User: What chemical problem does this site on the pyridoxamine 5'-phosphate oxidase N-terminal domain-containing protein pose for an 84-residue minibinder?

Target: MNEVVKFLQENPVQYLATVGCDGKAKCHPFMFAGELGGKLWFCTNNQKDVYKDMQSNPNIEVSVSSPAYAWIRLSGEAVFENNMDAKKMCIQNPIVKGQYGDATNPIFEVFYLKNAHAVIADFSGNPPKEYNL

Starting binder: MTRRDADGLLSFLFSARNAPKAAILDFLVNFFDIDEDGRSPDGLVTLDQLRSIVDESFAAFDAGSSDEEYEELADELRRRHVSH

Backbone model:
């Protein structure tokens, strides 16, 4: 958990893959929001295609590389939850707060990954590190 | 853009200054839902504003500007782009 959170926080512009409502792969620039209650949280808004995709099929994968040529692949099932503590955590990010104002905005949505699996790998010759979250 | 959006954007750029500039712009275009005409849905954020803020901020980062020099630039960018 700690190394996954650190990697995502240090590499804040990620890409999140969805299965589109048309059954095709989609890829979305995305940003990890933070860890709360042992879960990895993200936010979005319910007017976006990425939200609609995850309602239709919750399976997603997140990827980002670091400047040192390490990379993460993080997969799981998106679970949207009206969790005010998670919404308040996500809205503390100033760019999120700028767009939505406060955690009660009706288009503002948060989700965590259920059955999350992460792999962090690099070119060191060491085996990849795996995490079940 | 609103002052809240400008403040959030400038804070985000500083925190993400080690990410590639093109990836940052790609994220911002998606985050603000910039359309084919270069405007957000409410018209308050434009692609031209995003380009200006990103380009000038990263120029300062690349030049090794002091914290004070960057804060002066950030204040100028707010004055230029924040609508009242």

Reply: The binder must cover nonpolar side chains while accommodating the polar groups among them. The target offers Val13, Pro29, Phe30 and Met31 on strands and loops, and Pro94 and Ile95 on a helix, alongside Tyr15, Lys48 and Gln99. Every structure and effect described here is computed, not measured.

User: Would the binder variant L28A/F32P be preferred over the starting design?

Reply: No, it is predicted to bind far worse. In binder helix 2, Leu28 grazes target Ile95, and Phe32 rests against target Ile95 and Gln99. The variant has no reliable pose. Lost nonpolar bulk or a proline-distorted helix could each be responsible.

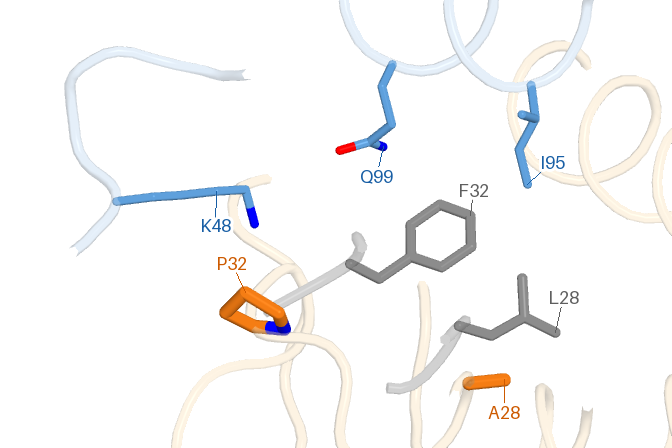
L28A/F32P is overlaid on the earlier pose, with old side chains gray, new ones orange, and target Lys48, Ile95 and Gln99 blue. Dashes in these pictures mark polar contacts in a single prediction; some don't hold up in repeat predictions, and the text doesn't count them.

User: R4F/A23L: good idea or bad idea for binding?

Reply: Bad idea; predicted binding drops sharply. Binder Arg4 lies against target Gly98, and binder Ala23 skims target Val13 and Tyr15. Both become large and nonpolar, but without a credible pose neither can be singled out.

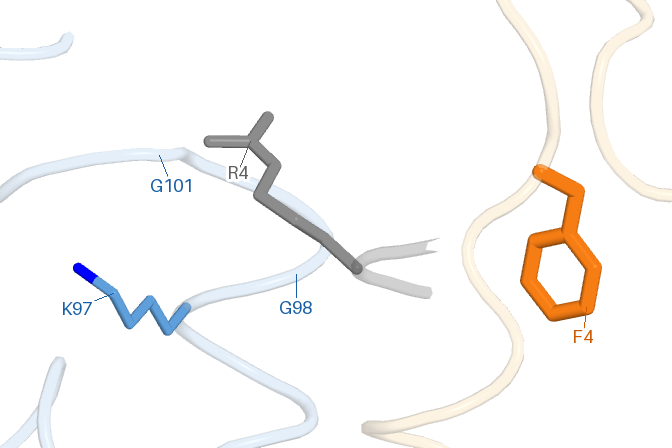
R4F is overlaid on the earlier pose near target Lys97, Gly98 and Gly101.

User: Is G8L/F27L worth pursuing?

Reply: No, it is expected to bind much worse, with no dependable placement. Binder Gly8 sits close to target Pro94 and Ile95, while binder Phe27 covers target Val13, Pro29, Phe30 and Met31. Leucine may crowd the first spot and underfill the second.

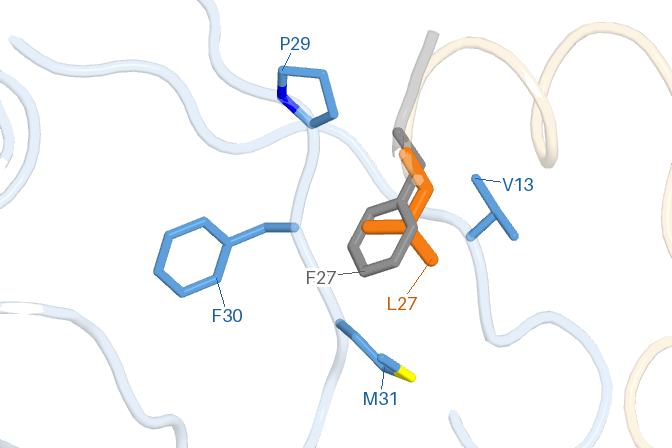
F27L is shown among target Val13, Pro29, Phe30 and Met31.

User: Is it correct that S11D/D33E outperforms the current lead?

Reply: No, predicted binding is on par, so the starting design stays. Binder Asp11 meets target Pro94 as serine does. In the binder's loop, Glu33 trades Asp33's salt bridge with target Lys48 for packing against it and a hydrogen bond to target Asn45, possibly an even exchange.

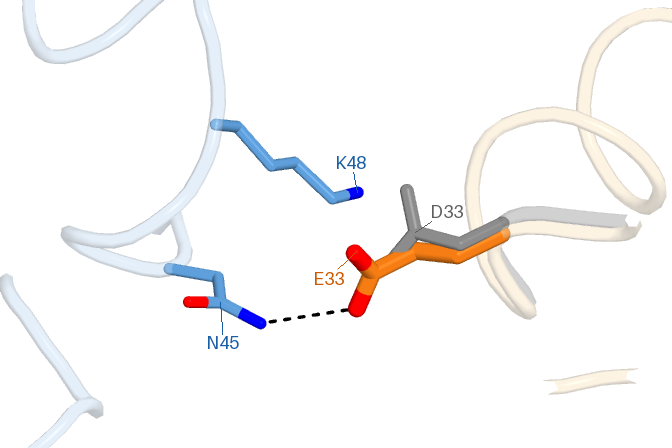
D33E is shown beside target Asn45 and Lys48.

User: Is binding worse or better with D33N?

Reply: Far worse, in the prediction. Asparagine resembles binder Asp33 in shape but cannot form its salt bridge with target Lys48. No trustworthy pose emerges, so whether charge is the cause remains open.

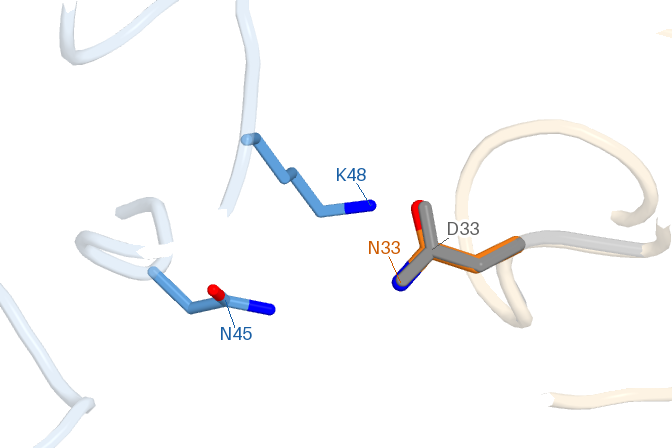
D33N is overlaid on the earlier pose near target Asn45 and Lys48.

User: Is binding enhanced by A23L alone?

Reply: No, modelled binding is essentially unaltered, and Ala23 stays. Binder Leu23 settles against target Val13 and Tyr15, and binder Ile24 also reaches that valine, without benefit. This tolerance points to R4F as the likely problem in R4F/A23L.

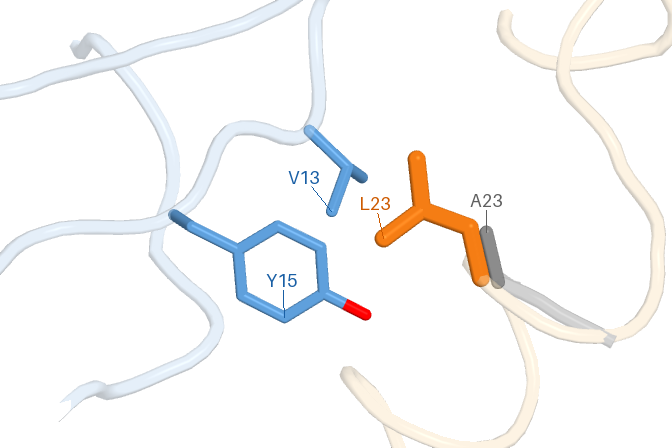
A23L is shown beside target Val13 and Tyr15.

User: Would F12K/F27M be preferred over the current lead?

Reply: No, the lead is predicted to bind far better, and the variant cannot be placed reliably. Binder Phe12 spans target Met31 and Ile95, so lysine would bring charge onto nonpolar surface. Methionine also removes the ring of binder Phe27. Either could hurt.

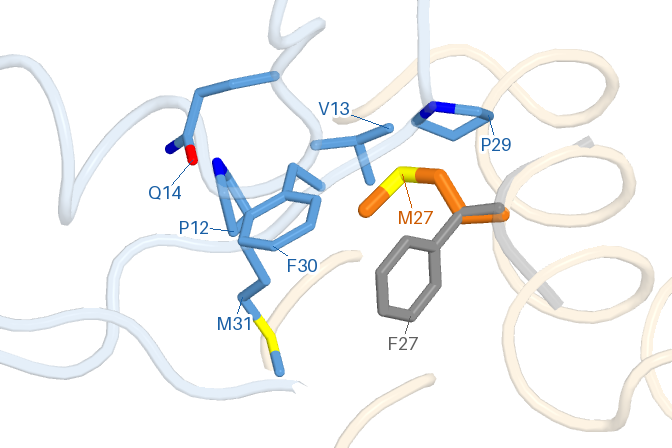
F27M is overlaid on the earlier pose near target Val13, Pro29, Phe30 and Met31.

User: Is G8M/S11I a good or bad idea?

Reply: Bad; computed binding falls steeply, leaving no convincing pose. Binder Gly8 and Ser11 both face target Pro94. Larger side chains may keep binder helix 1 from approaching the target's helix.

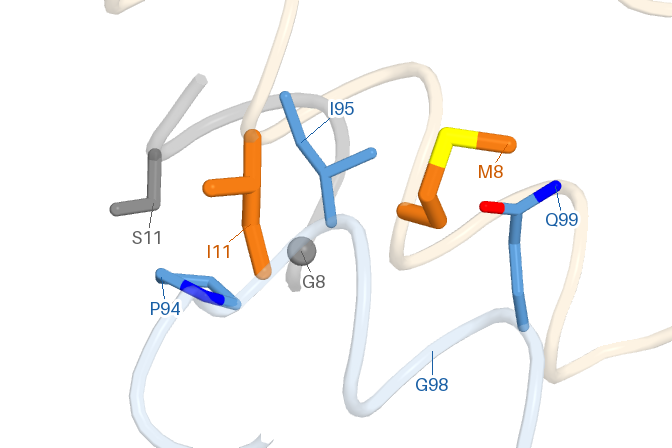
G8M/S11I is shown near target Pro94, Ile95, Gly98 and Gln99.

User: Is L9S/S11V worth pursuing?

Reply: No, predicted binding is far weaker and the pose uncertain. Binder Leu9 brushes target Ile95, and binder Ser11 touches target Pro94. Losing leucine's bulk or adding a beta-branched valine might unsettle helix 1, but these modest contacts don't explain so large a drop.

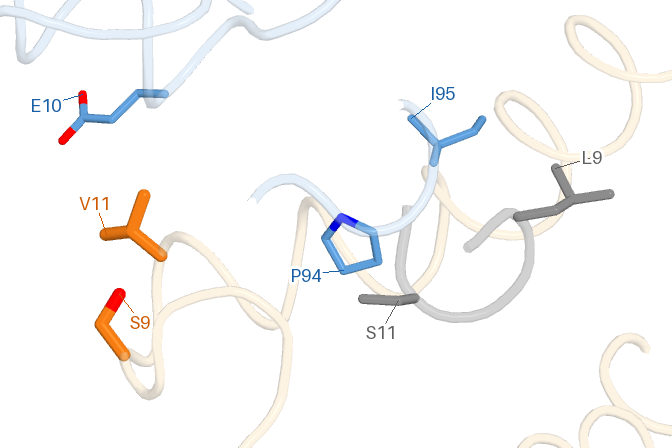
L9S/S11V is overlaid on the earlier pose near target Glu10, Pro94 and Ile95.

User: Is it correct that D33M outperforms the current lead?

Reply: Yes, it is predicted to bind better and becomes the lead. Binder Met33 lies along target Lys48 in place of the salt bridge, and binder Ala19 gains contact with target Val13. Methionine probably suits the hydrocarbon part of lysine. Charge is therefore dispensable here, and asparagine may fare poorly because it offers neither charge nor nonpolar reach.

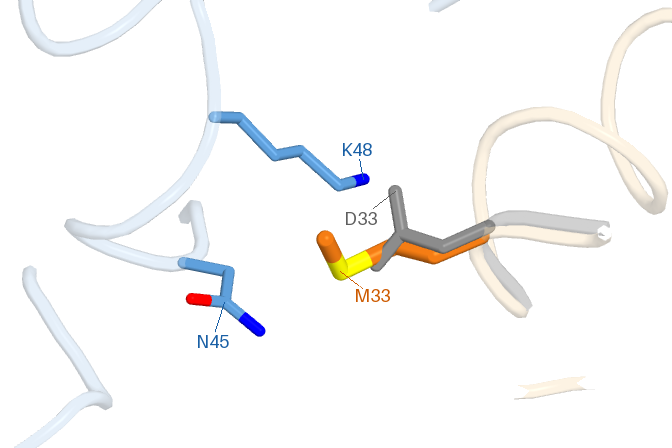
D33M is shown beside target Asn45 and Lys48.

User: Is binding worse or better with R4A/L9I?

Reply: Better, by prediction, and both join Met33 in the lead. Where binder Arg4 presses on target Gly98, Ala4 only skims it and target Pro94. Binder Ile9, like leucine, just brushes target Ile95. The contacts don't explain the gain, and neither substitution can take the credit alone.

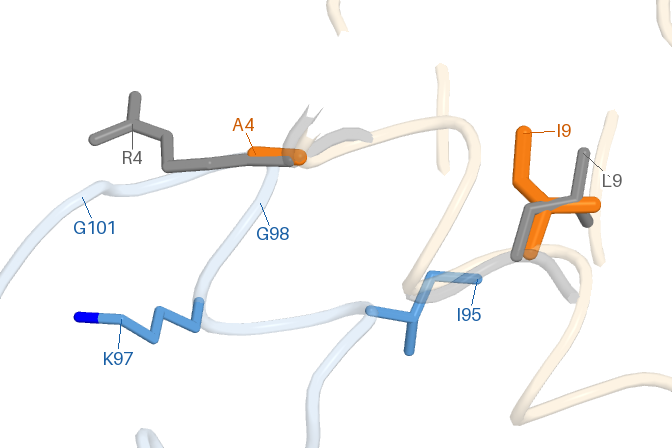
R4A/L9I is shown near target Ile95, Lys97, Gly98 and Gly101.

User: Is binding enhanced by N30E?

Reply: No, it is computed to be about the same, so Asn30 stays. Binder Glu30 keeps the packing on target Pro29 and its own backbone's hydrogen bond to target Lys48. Asparagine's hydrogen bond to that proline's backbone disappears, apparently at little net cost.

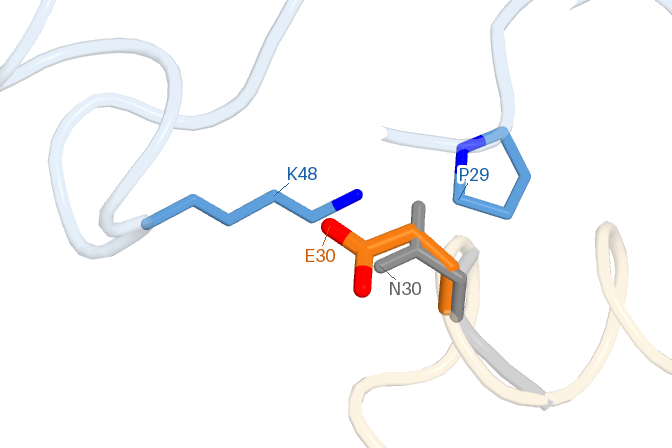
N30E is shown beside target Pro29 and Lys48.

User: Would A16V be preferred over the current lead?

Reply: No, its predicted binding is far worse. Binder Ala16 lightly touches target Pro12 and Val13, whereas valine presses on the proline. Binder Ala4, Asp26 and Phe27 gain packing, but binder Asp5 loses a hydrogen bond to target Gln99, and binder Ala19 and Phe32 lose their packing on target Val13 and Ile95, respectively. The added bulk seems to shift the whole interface.

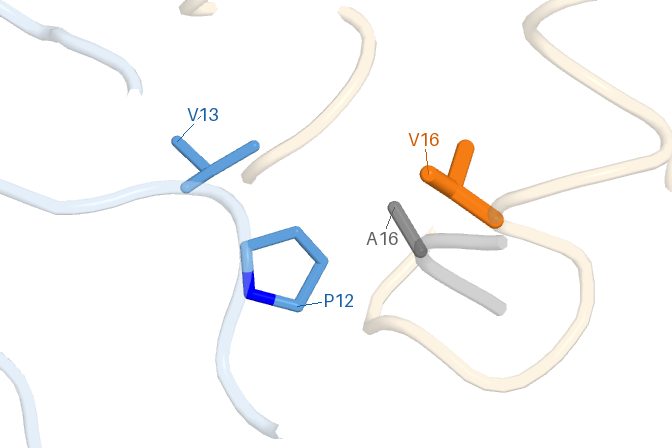
A16V is shown beside target Pro12 and Val13.

User: A4F/A16W: good idea or bad?

Reply: Bad; expected binding drops heavily, with no reliable pose. Binder Ala4 just reaches target Pro94 and Gly98, as binder Ala16 does target Pro12 and Val13. Aromatic rings may not fit, consistent with the earlier variants containing Phe4 or Val16.

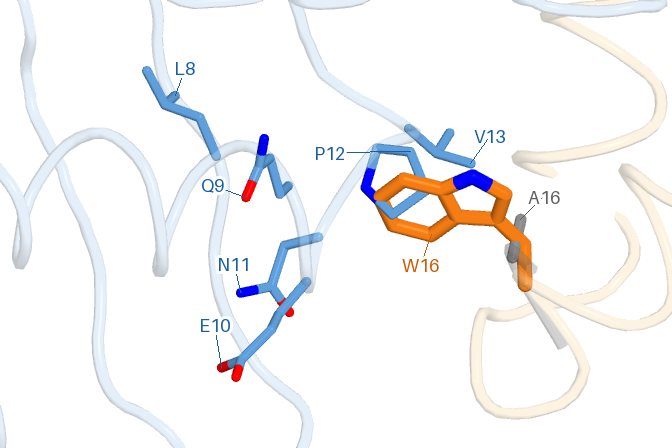
A16W is overlaid on the earlier pose near the target stretch from Leu8 to Val13.

User: Is D5Q/N30D worth pursuing?

Reply: Yes, it is predicted to bind better, and both substitutions enter the lead. Binder Gln5 keeps a hydrogen bond to target Gln99 but loses the one to its backbone. Binder Asp30 stays against target Pro29 and exchanges Asn30's hydrogen bonds for a salt bridge with target Lys48. That may help by restoring a charged partner to the lysine, though neither substitution is tested alone.

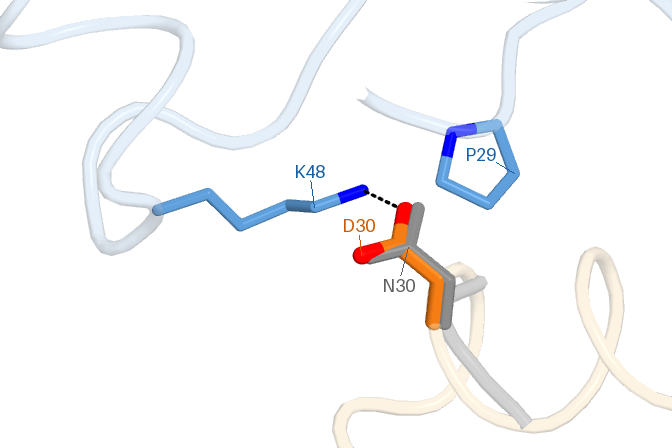
N30D is shown beside target Pro29 and Lys48.

User: Is it correct that Q5E/F27H outperforms the current lead?

Reply: No, it underperforms in predicted binding. Binder Glu5 rests on target Gly98 instead of bonding to target Gln99. Binder His27 hydrogen bonds to the backbones of target Gln14 and Phe30 and reaches target Val13 and Tyr15, but leaves target Met31. Binder Asp26 also loses its hydrogen bond to target Tyr15. The new polar contacts apparently fail to repay these losses.

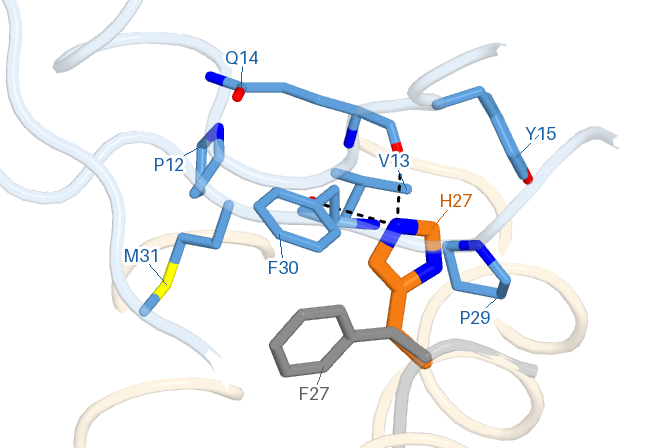
F27H is shown among target Val13, Gln14, Tyr15, Pro29, Phe30 and Met31.

User: Is binding worse or better with G8N/D26V?

Reply: Much worse, as modelled. Binder Asn8 packs against target Pro94 and Ile95, which glycine only grazes, and bonds to the proline's backbone. However, binder Val26 cannot hydrogen bond to target Tyr15 and hardly reaches target Pro29. Binder Gln5 and Met33 also lose their contacts with target Gln99 and Gln47, respectively. Crowding at position 8, the missing bond at 26, or both could be responsible.

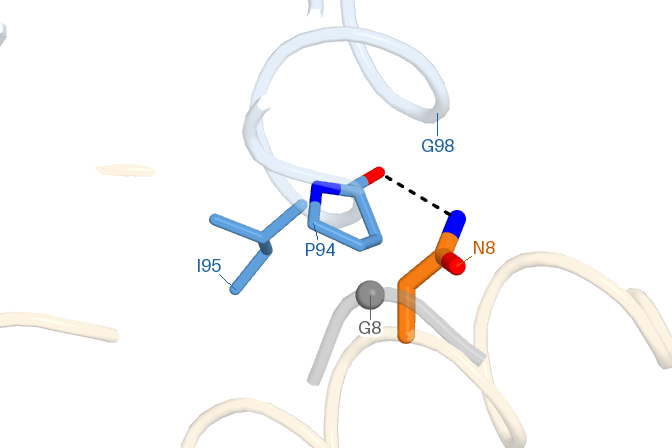
G8N is shown near target Pro94, Ile95 and Gly98.

User: Which design ranks highest overall?

Reply: The one carrying R4A/D5Q/L9I/N30D/D33M. It is predicted to bind far better than the start, with a confidently modelled interface.

Its sequence: MTRAQADGILSFLFSARNAPKAAILDFLVDFFMIDEDGRSPDGLVTLDQLRSIVDESFAAFDAGSSDEEYEELADELRRRHVSH

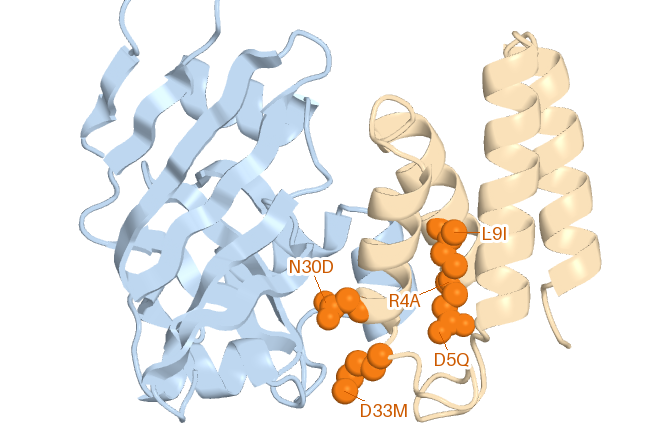
The whole final complex shows the target in pale blue and the binder in pale orange, with side chains that differ from the start as orange spheres.

User: What does this target want from a binder?

Reply: The predictions favor an aromatic core: binder Phe12 on target Met31 and Ile95, binder Phe27 on target Pro29, Phe30 and Met31, and binder Phe31 and Phe32 on target Ile95 and Gln99. Around it, they favor hydrogen-bonding side chains at binder positions 5 and 26, for target Gln99 and Tyr15. Target Lys48 appears best served by both a carboxylate at binder position 30 and a long nonpolar side chain at 33.

They also favor small residues at binder positions 4, 8, 11 and 16, although the evidence at 8 and 11 comes only from paired substitutions. They argue against bulk at those positions, asparagine at 33, and replacing the core phenylalanines, again judged from pairs. Extra contacts alone are a poor guide to predicted binding, particularly when existing ones are lost elsewhere.